Tuning a nanobody against a helical face of MIX23

The surface this nanobody covers on Protein MIX23, from Neoptera, is almost entirely helical. It mixes leucines, a valine and an exposed tryptophan with many charged arginines and glutamates. All structures and binding changes here are a model's predictions, and none was observed in an experiment.

The target, which may be one domain of the protein: MIADMVKLKNNYENREAAIKRCITVSADRVRGLWEQREKNEDSNVLKALRKEQTKLRLLQAELNVEEVLRERTTKVYYERCRPFYKPPDLRV

The starting nanobody: QVKLEESGGGLVQAGGSLRLSCAASERIDGAYADAWFRQAPGAEREFVAVIARIGDITYYADSVKGRFTISRDNAKVTVYLQMNNLKREDTAVYFCAVTDDRLGGLSPERYAYWGQGTQVTVSS

A model of the two together, with the target as the first chain:
Amino acid sequence: MIADMVKLKNNYENREAAIKRCITVSADRVRGLWEQREKNEDSNVLKALRKEQTKLRLLQAELNVEEVLRERTTKVYYERCRPFYKPPDLRV
Amino acid sequence: QVKLEESGGGLVQAGGSLRLSCAASERIDGAYADAWFRQAPGAEREFVAVIARIGDITYYADSVKGRFTISRDNAKVTVYLQMNNLKREDTAVYFCAVTDDRLGGLSPERYAYWGQGTQVTVSS
């Protein structure tokens, strides 16, 4: 039970970290494309910006779904561990 | 009509801090980025910082990098500029701006909505 929860938590954290790394890479590309746009208003730069914006939108949506799934799964495991909670004591 | 309203400007000693705020009268549909620009007397309006609405993308002018932080409160449609370690060269009128250009940008021509500006004066 507890070992299964640790494995589950680590798997979600690894997936979330991977998605965040991809967002970071895409954000760096957007910053570079903004700089290029200010030097030269090229239609190819605008196309690349649109592609990166679409990618970022999808990655952010994927991250949001991962966070929801992690929260729901953790709640389910916590509720299944409730029977191990100390029973009420007898009155003194 | 959407109106942008800056606040938080004033007089501050060098090395000090100010926090500027920009509130919109209503949500701007289709807006892609929020930015701060500044204009010193006799100068052209220059870029300070931008925050895109997707991916938490921020970008700063080299002159303010590491000292200024742009942020956004989506629930209140408010954009902030935290200005730390202020220098005399930061003295200017600061403008907030919002672009309906779906990609954002670093120059004033990319921004359709503007505030009236707030004065920041940094003394020795």
């Amino acid at each position: 039970m507890i070992a299964d929860m640790v494995k589950l938590k680590n798997n979600y954290e690894n997936r979330e970290a991977a998605i965040k790394r991809c967002i970071t890479v895409s954000a760096d590309r957007v910053r570079g494309l903004w700089e290029q746009r200010e030097k030269n208003e090229d239609s190819n730069v605008l196309k690349a910006l649109r592609k990166e914006q679409t990618k970022l939108r999808l990655l952010q949506a994927e991250l949001n779904v991962e966070e929801v799934l992690r929260e729901r799964t953790t709640k389910v495991y916590y509720e299944r561990c409730r029977p191990f909670y100390k029973p009420p004591d007898l009155r003194v | 009509q959407v109106k942008l309203e800056e606040s938080g400007g004033g007089l501050v000693q060098a090395g000090g801090s100010l926090r500027l705020s920009c509130a919109a009268s209503e949500r701007i549909d289709g807006a892609y980025a929020d930015a701060w620009f500044r204009q010193a007397p006799g100068a052209e309006r220059e870029f300070v910082a931008v925050i895109a609405r997707i991916g938490d993308i921020t970008y700063y002018a080299d002159s303010v990098k590491g000292r200024f932080t742009i942020s956004r409160d989506n629930a209140k449609v408010t954009v902030y500029l935290q200005m730390n370690n202020l220098k005399r060269e930061d003295t200017a009128v600061y403008f907030c701006a919002v672009t309906d250009d779906r990609l954002g940008g670093l120059s004033p021509e990319r921004y359709a909505y503007w505030g009236q500006g707030t004065q920041v004066t940094v003394s020795s």

Numbering runs sequentially along each chain, with no antibody scheme. The binder's CDR2 loop lies against target A27, V30, R31, W34, E35, L56 and R57. Its CDR3 loop also meets W34, along with target R37, E38, E41, L46, L49 and R50. Each step changes binder residues in the current lead, the best design so far, and is compared with it.

Q: What do L103→D and G105→Y do in CDR3?

A: They make a far poorer predicted binder. L103 had rested on target L46, L49 and R50, while G105 grazed W34 and E38. The variant has no reliable pose, but a charge among leucines and a ring replacing glycine are both plausible costs.

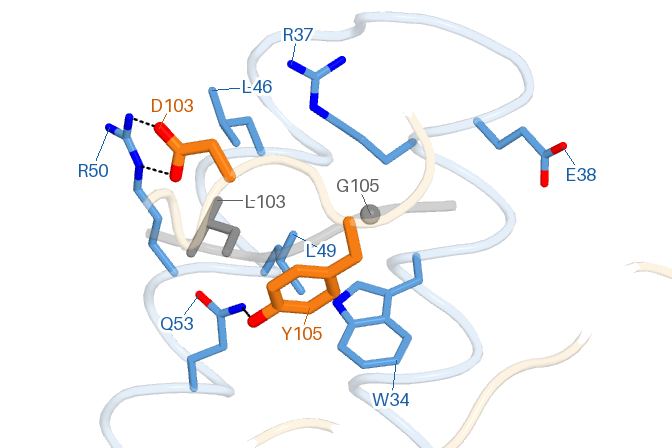
L103→D and G105→Y near target W34, L46 and L49, with old side chains gray, new ones orange and target residues blue. Dashes in these pictures mark polar contacts in a single prediction; the text counts only contacts that most of the models share.

Q: How do I57→Y and L106→Y fare?

A: The design ranks much lower. I57 had covered target A27, V30, W34 and L56, and L106 lay against W34, E35 and E38. The model cannot place this variant confidently; the rings may be too bulky.

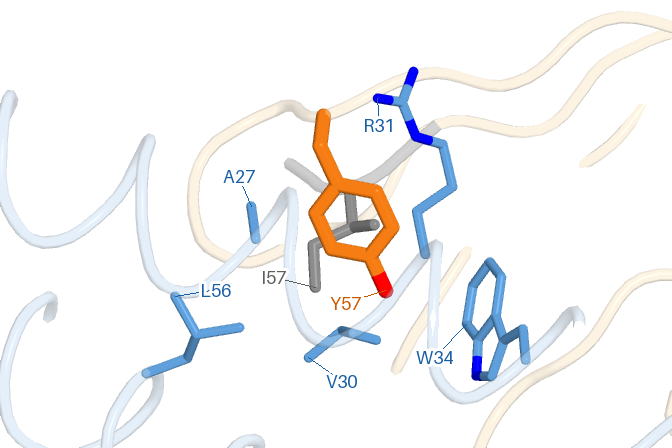
I57→Y beside target A27, V30, W34 and L56.

Q: What about A52→S and G55→A in CDR2?

A: This is a better predicted binder and becomes the current lead. S52 brushes target W34 as alanine did, and A55 adds a light touch on L56 to those on I23 and Q60. Such faint contacts explain little, though alanine may steady the loop.

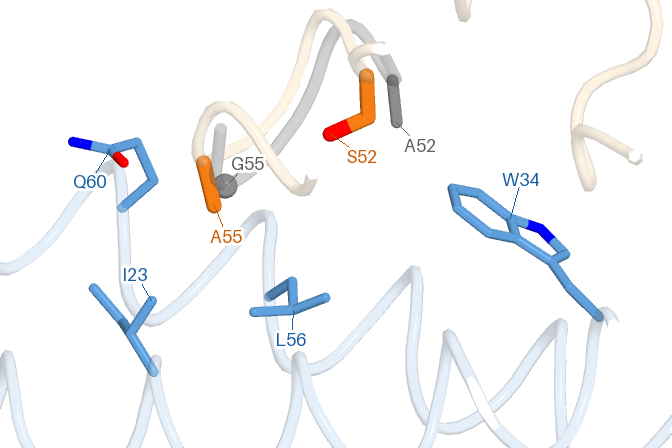
G55→A and A52→S with target I23, W34, L56 and Q60.

Q: What follows from A55→G with A112→D?

A: The result is far inferior by the score, with no dependable pose. A55 had only skimmed target I23, L56 and Q60, and A112 in CDR3 had no steady contact, so the interface offers no clear explanation.

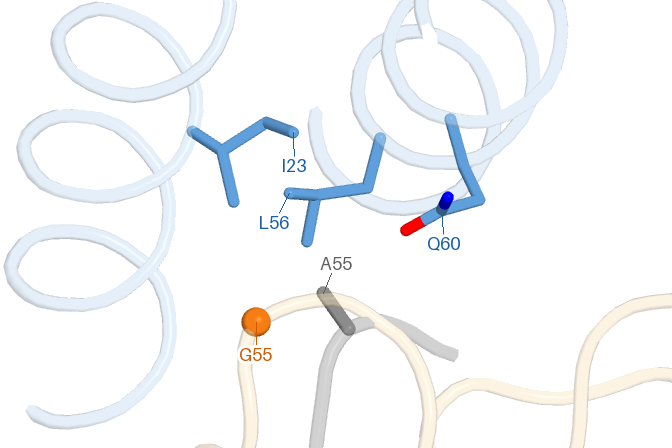
A55→G near target I23, L56 and Q60.

Q: And A55→V with G105→F?

A: The pair ranks far lower. Both go from grazing to packing, V55 on target L56 and Q60, F105 on W34. However, binder L103 loses target R37, and binder R102 comes close to the like-charged target R57. The added bulk may displace neighbouring residues.

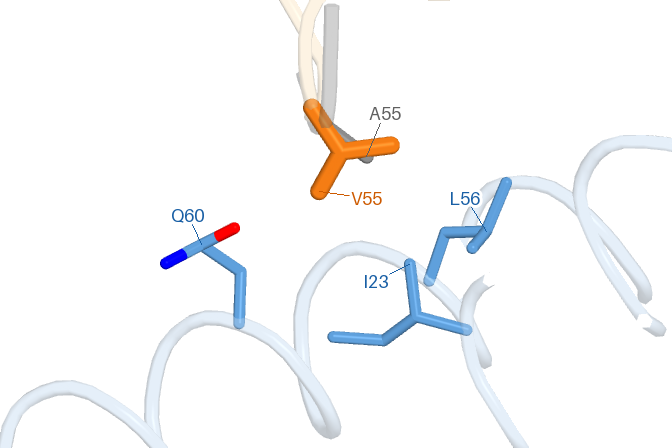
A55→V beside target I23, L56 and Q60.

Q: How does CDR3 take R102→H and L103→T?

A: The design ranks about level, so the lead stays. H102 keeps the backbone hydrogen bond to target Q53. T103 gives up R50 but still packs on L46 and L49 and hydrogen-bonds to R37 and, through backbone, W34 and Q53. Polar bonds may offset the lost packing.

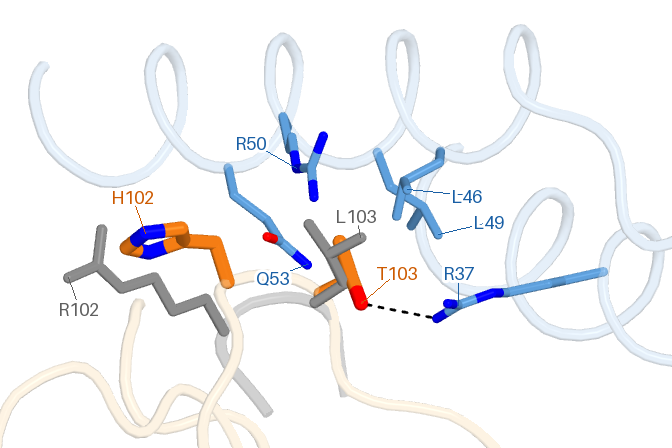
L103→T and R102→H among target R37, L46, L49 and Q53.

Q: What comes of G105→Y with L106→H?

A: A much poorer predicted binder results. Y105 now presses on target W34, R37 and E38, but H106 loses leucine's hold on W34 and its backbone bond to E38. Binder D101 also loses its salt bridge to R37, and binder Y59 trades its bond to E35 for one to E38. The new contacts seem to come at the expense of established ones.

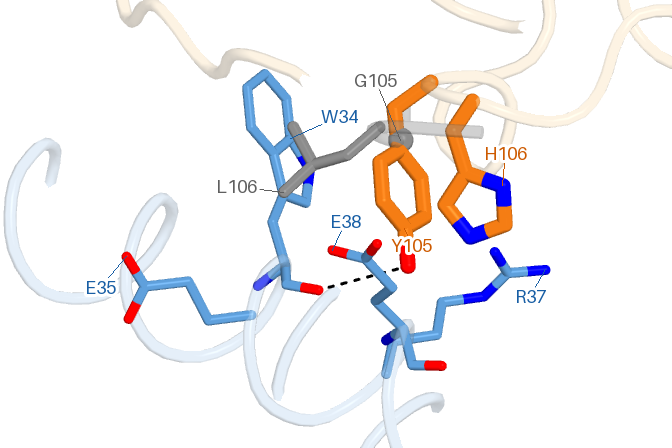
G105→Y and L106→H against target W34, R37 and E38.

Q: Where do T58→S and L103→W leave the design?

A: It ranks far lower, and its placement is uncertain. T58 bonded to target R31 through backbone, which serine could also do. Suspicion therefore falls on tryptophan, which may not fit leucine's space between target R37, L46, L49 and R50.

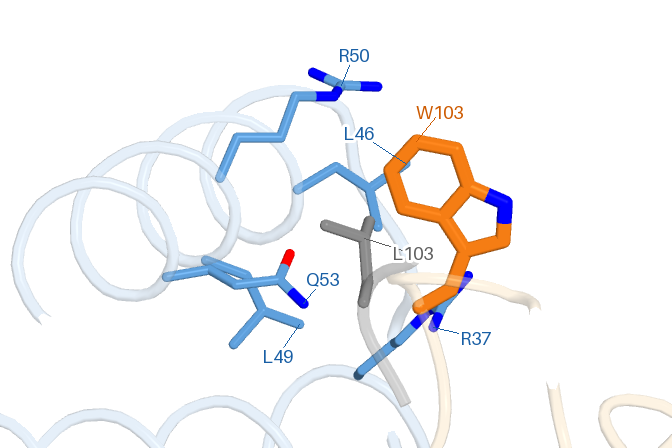
L103→W laid onto the earlier pose, near target R37, L46, L49 and R50.

Q: What happens with L103→Q and G104→Y?

A: By the score, this is greatly inferior, and no trustworthy pose emerges. Glutamine brings a long polar side chain to the target's leucines. G104 had made a backbone bond to target R37, an approach that a ring could obstruct.

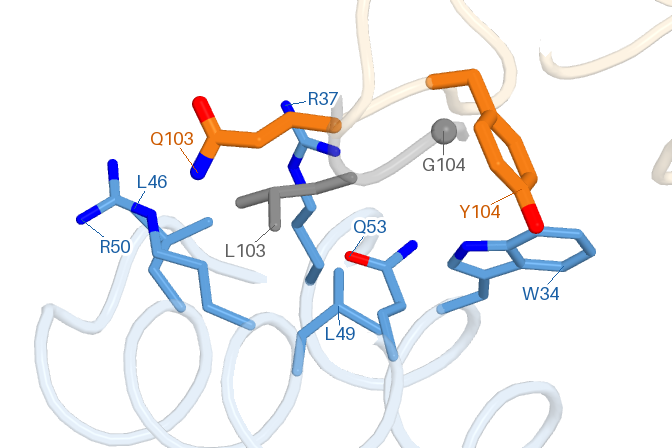
L103→Q and G104→Y near target R37, L46 and L49.

Q: How about L103→P and R110→L?

A: The variant ranks much lower and has no settled pose. Proline could distort the backbone that bonded to target W34, and leucine cannot make R110's salt bridges to target E38 and E41. Either might account for the drop.

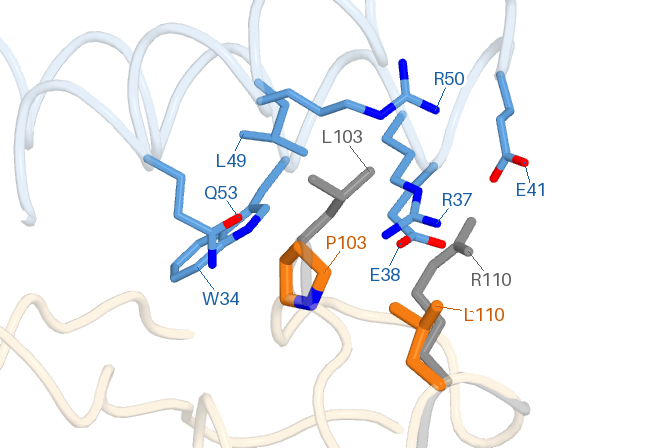
L103→P and R110→L laid onto the earlier pose, near target W34, E38 and E41.

Q: What does Y32→H in CDR1 do alongside R102→Y?

A: The pair is comparable by the score and is not kept. H32 turns a faint touch on target Q53 into a hydrogen bond, while Y102 swaps its backbone bond to Q53 for packing on target R50. The trade looks roughly even.

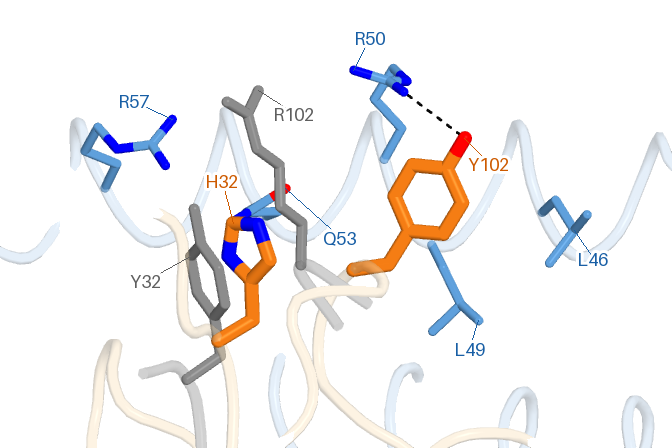
R102→Y and Y32→H around target R50 and Q53.

Q: What is the effect of Y32→E with I54→Q?

A: It is a far poorer predicted binder. E32 loses tyrosine's light contact with target Q53. I54 had packed on target L56 and R57, whereas Q54 only brushes R50, suggesting that this spot needs a nonpolar side chain.

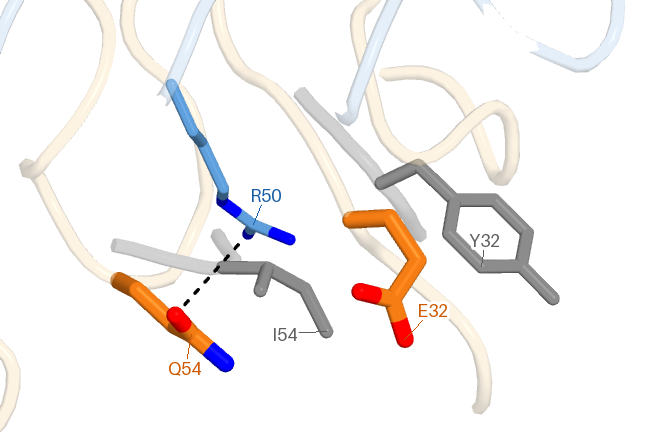
I54→Q and Y32→E with target R50, the old binder laid onto the new pose.

Q: How do S52→G and I57→Y compare with the lead?

A: They rank far lower. G52 no longer reaches target W34. Y57 keeps A27 and W34 and gains L56, but leaves V30 and R31, and binder T58 loses its backbone bond to R31. The ring may push this stretch of CDR2 off the helix.

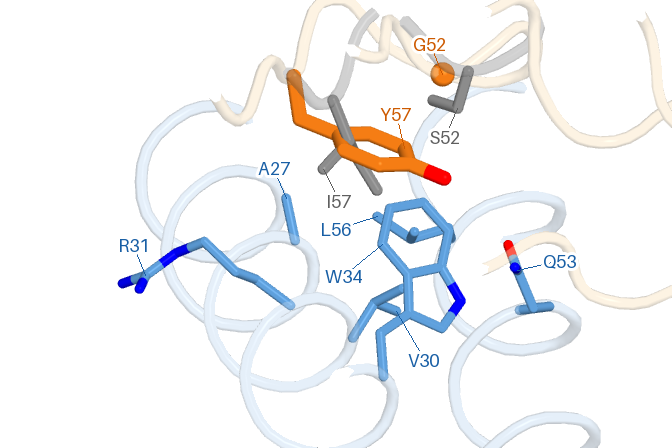
I57→Y and S52→G with target A27, R31, W34 and L56.

Q: What if arginines come in, as S52→R and L106→R?

A: The design is far inferior by the score, with no convincing pose. Both old residues touched target W34, and L106 also held E38. Long, charged side chains may crowd the tryptophan, even with a glutamate nearby.

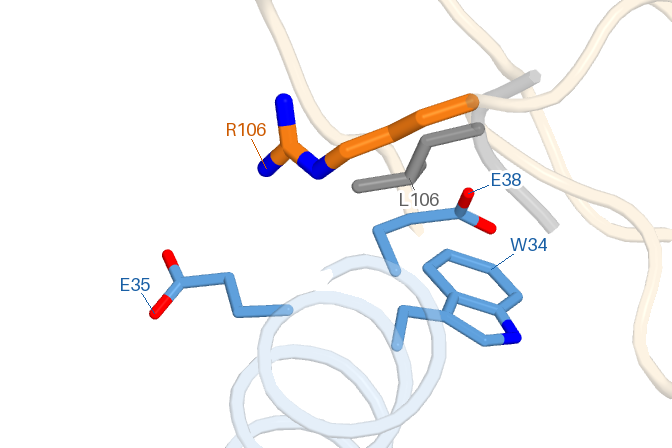
L106→R laid onto the earlier pose, beside target W34, E35 and E38.

Q: And I54→G with R102→Y?

A: This ranks much lower and cannot be placed reliably. Y102 was tolerated alongside H32, so the likelier cause is glycine, which has no side chain to replace I54's packing on target L56 and R57.

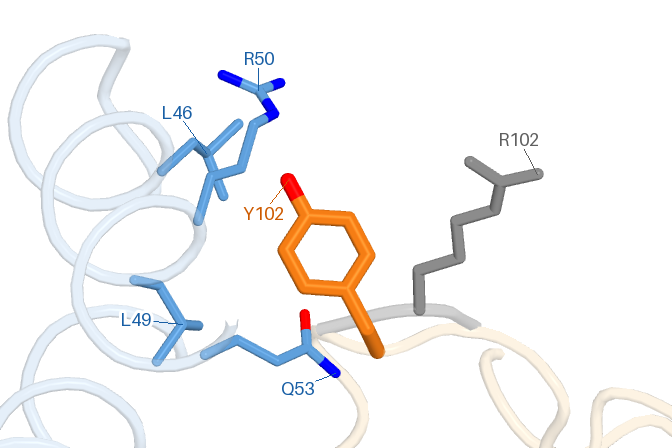
R102→Y laid onto the earlier pose, near target R50 and Q53.

Q: What do I57→K and S107→Y bring?

A: They give a much poorer predicted binder with an unresolved pose. Lysine would put a positive charge where I57 packed on target A27, V30, W34 and the positive R31. Tyrosine may be too long to keep S107's hydrogen bond to target E38.

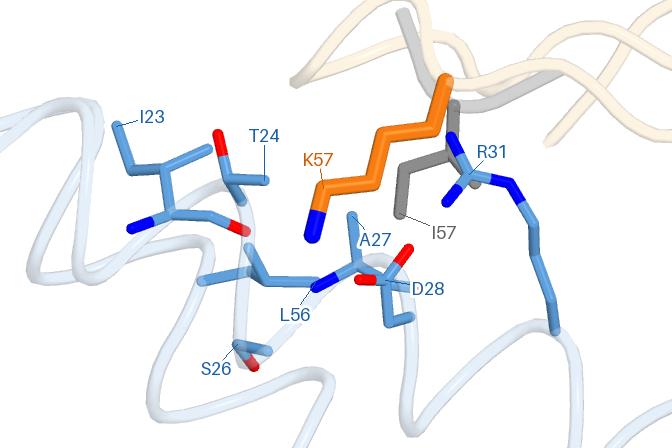
I57→K laid onto the earlier pose, near target A27, R31 and L56.

Q: How do L106→V and S107→D turn out?

A: The design ranks about the same, and the lead stands. V106 still packs on target W34 and E38 and adds R37, while D107 trades serine's bond to E38 for a salt bridge with R37. The pose shifts and binder D101 loses its own bridge to R37, so gains and losses appear to cancel.

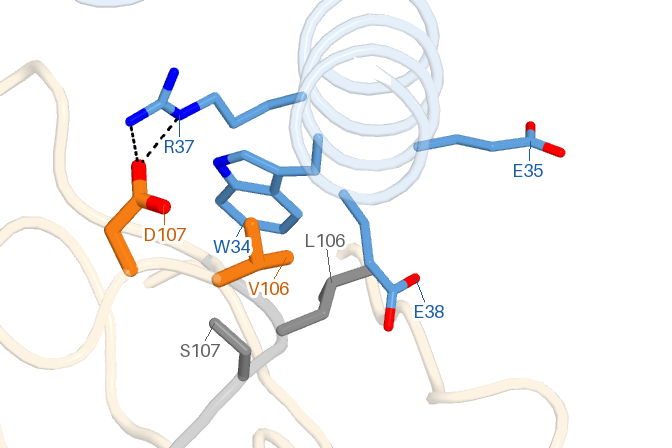
L106→V and S107→D against target W34, R37 and E38.

Q: What about Y32→G with L106→D?

A: The score marks it as far inferior, and the pose is unclear. Y32 had only grazed target Q53. Aspartate seems the larger problem, replacing L106's packing on target W34 with a negative charge beside E38.

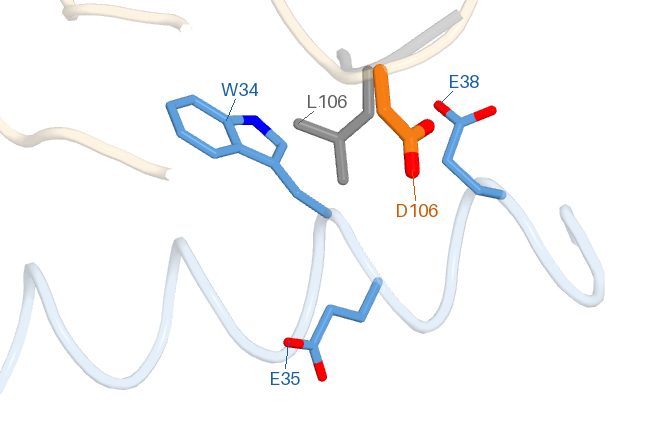
L106→D laid onto the earlier pose, beside target W34, E35 and E38.

Q: What do I57→V and R102→K do?

A: The design ranks higher and becomes the current lead. V57 keeps target A27, R31 and W34 but drops V30, and K102 merely brushes Q53, where arginine had a backbone bond. These contacts do not explain the gain, and neither change can be credited alone.

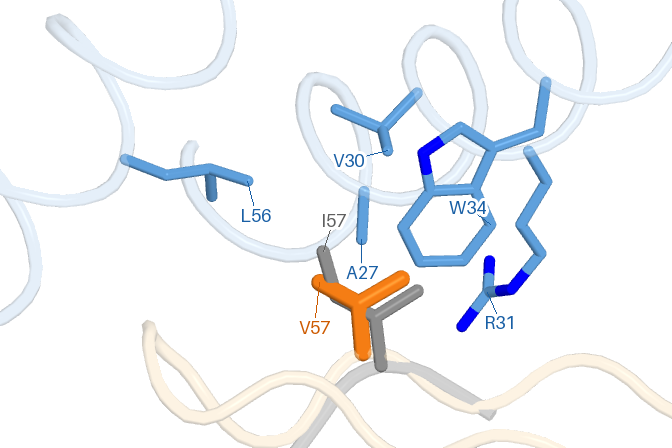
I57→V beside target A27, V30, R31 and W34.

That design is the best overall, carrying A52→S, G55→A, I57→V and R102→K. It is a far better predicted binder than the start, although confidence in its interface is only moderate.

Its sequence: QVKLEESGGGLVQAGGSLRLSCAASERIDGAYADAWFRQAPGAEREFVAVISRIADVTYYADSVKGRFTISRDNAKVTVYLQMNNLKREDTAVYFCAVTDDKLGGLSPERYAYWGQGTQVTVSS

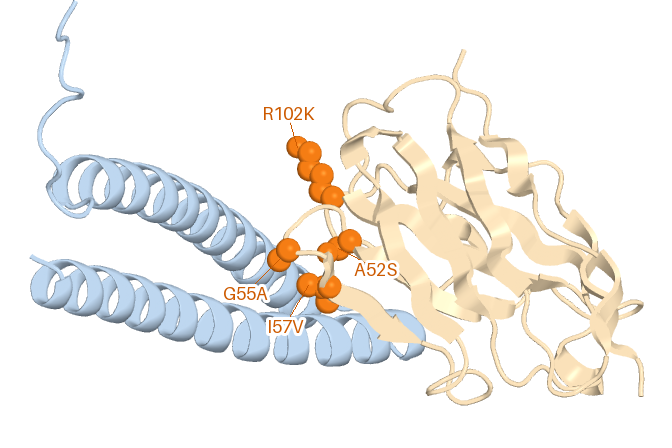
The final complex, target pale blue and binder pale orange, with side chains that differ from the start as orange spheres.

So what does this target want? Changes came in pairs, so each rule is an inference. The predictions favor surrounding target W34 with binder V50, V57, Y59 and L106, with compact nonpolar side chains at 57 and 106. They also favor isoleucine at binder 54, against target L56 and R57, and leucine at 103, against L46 and L49, where threonine is tolerated too.

Around that core, the favored design pairs binder D101 with target R37, R110 with E38 and E41, and Y59 with E35. It keeps small residues at binder 52 and 55 and glycines at 104 and 105. Binder 102 is more permissive, accepting lysine, arginine, histidine or tyrosine depending on the accompanying change.

The predictions argue against rings at binder 57 and 103 through 106, against charges at 57, 103 and 106, and against stripping the nonpolar side chain from 54. On this surface, extra bulk that makes new contacts tends to cost existing ones.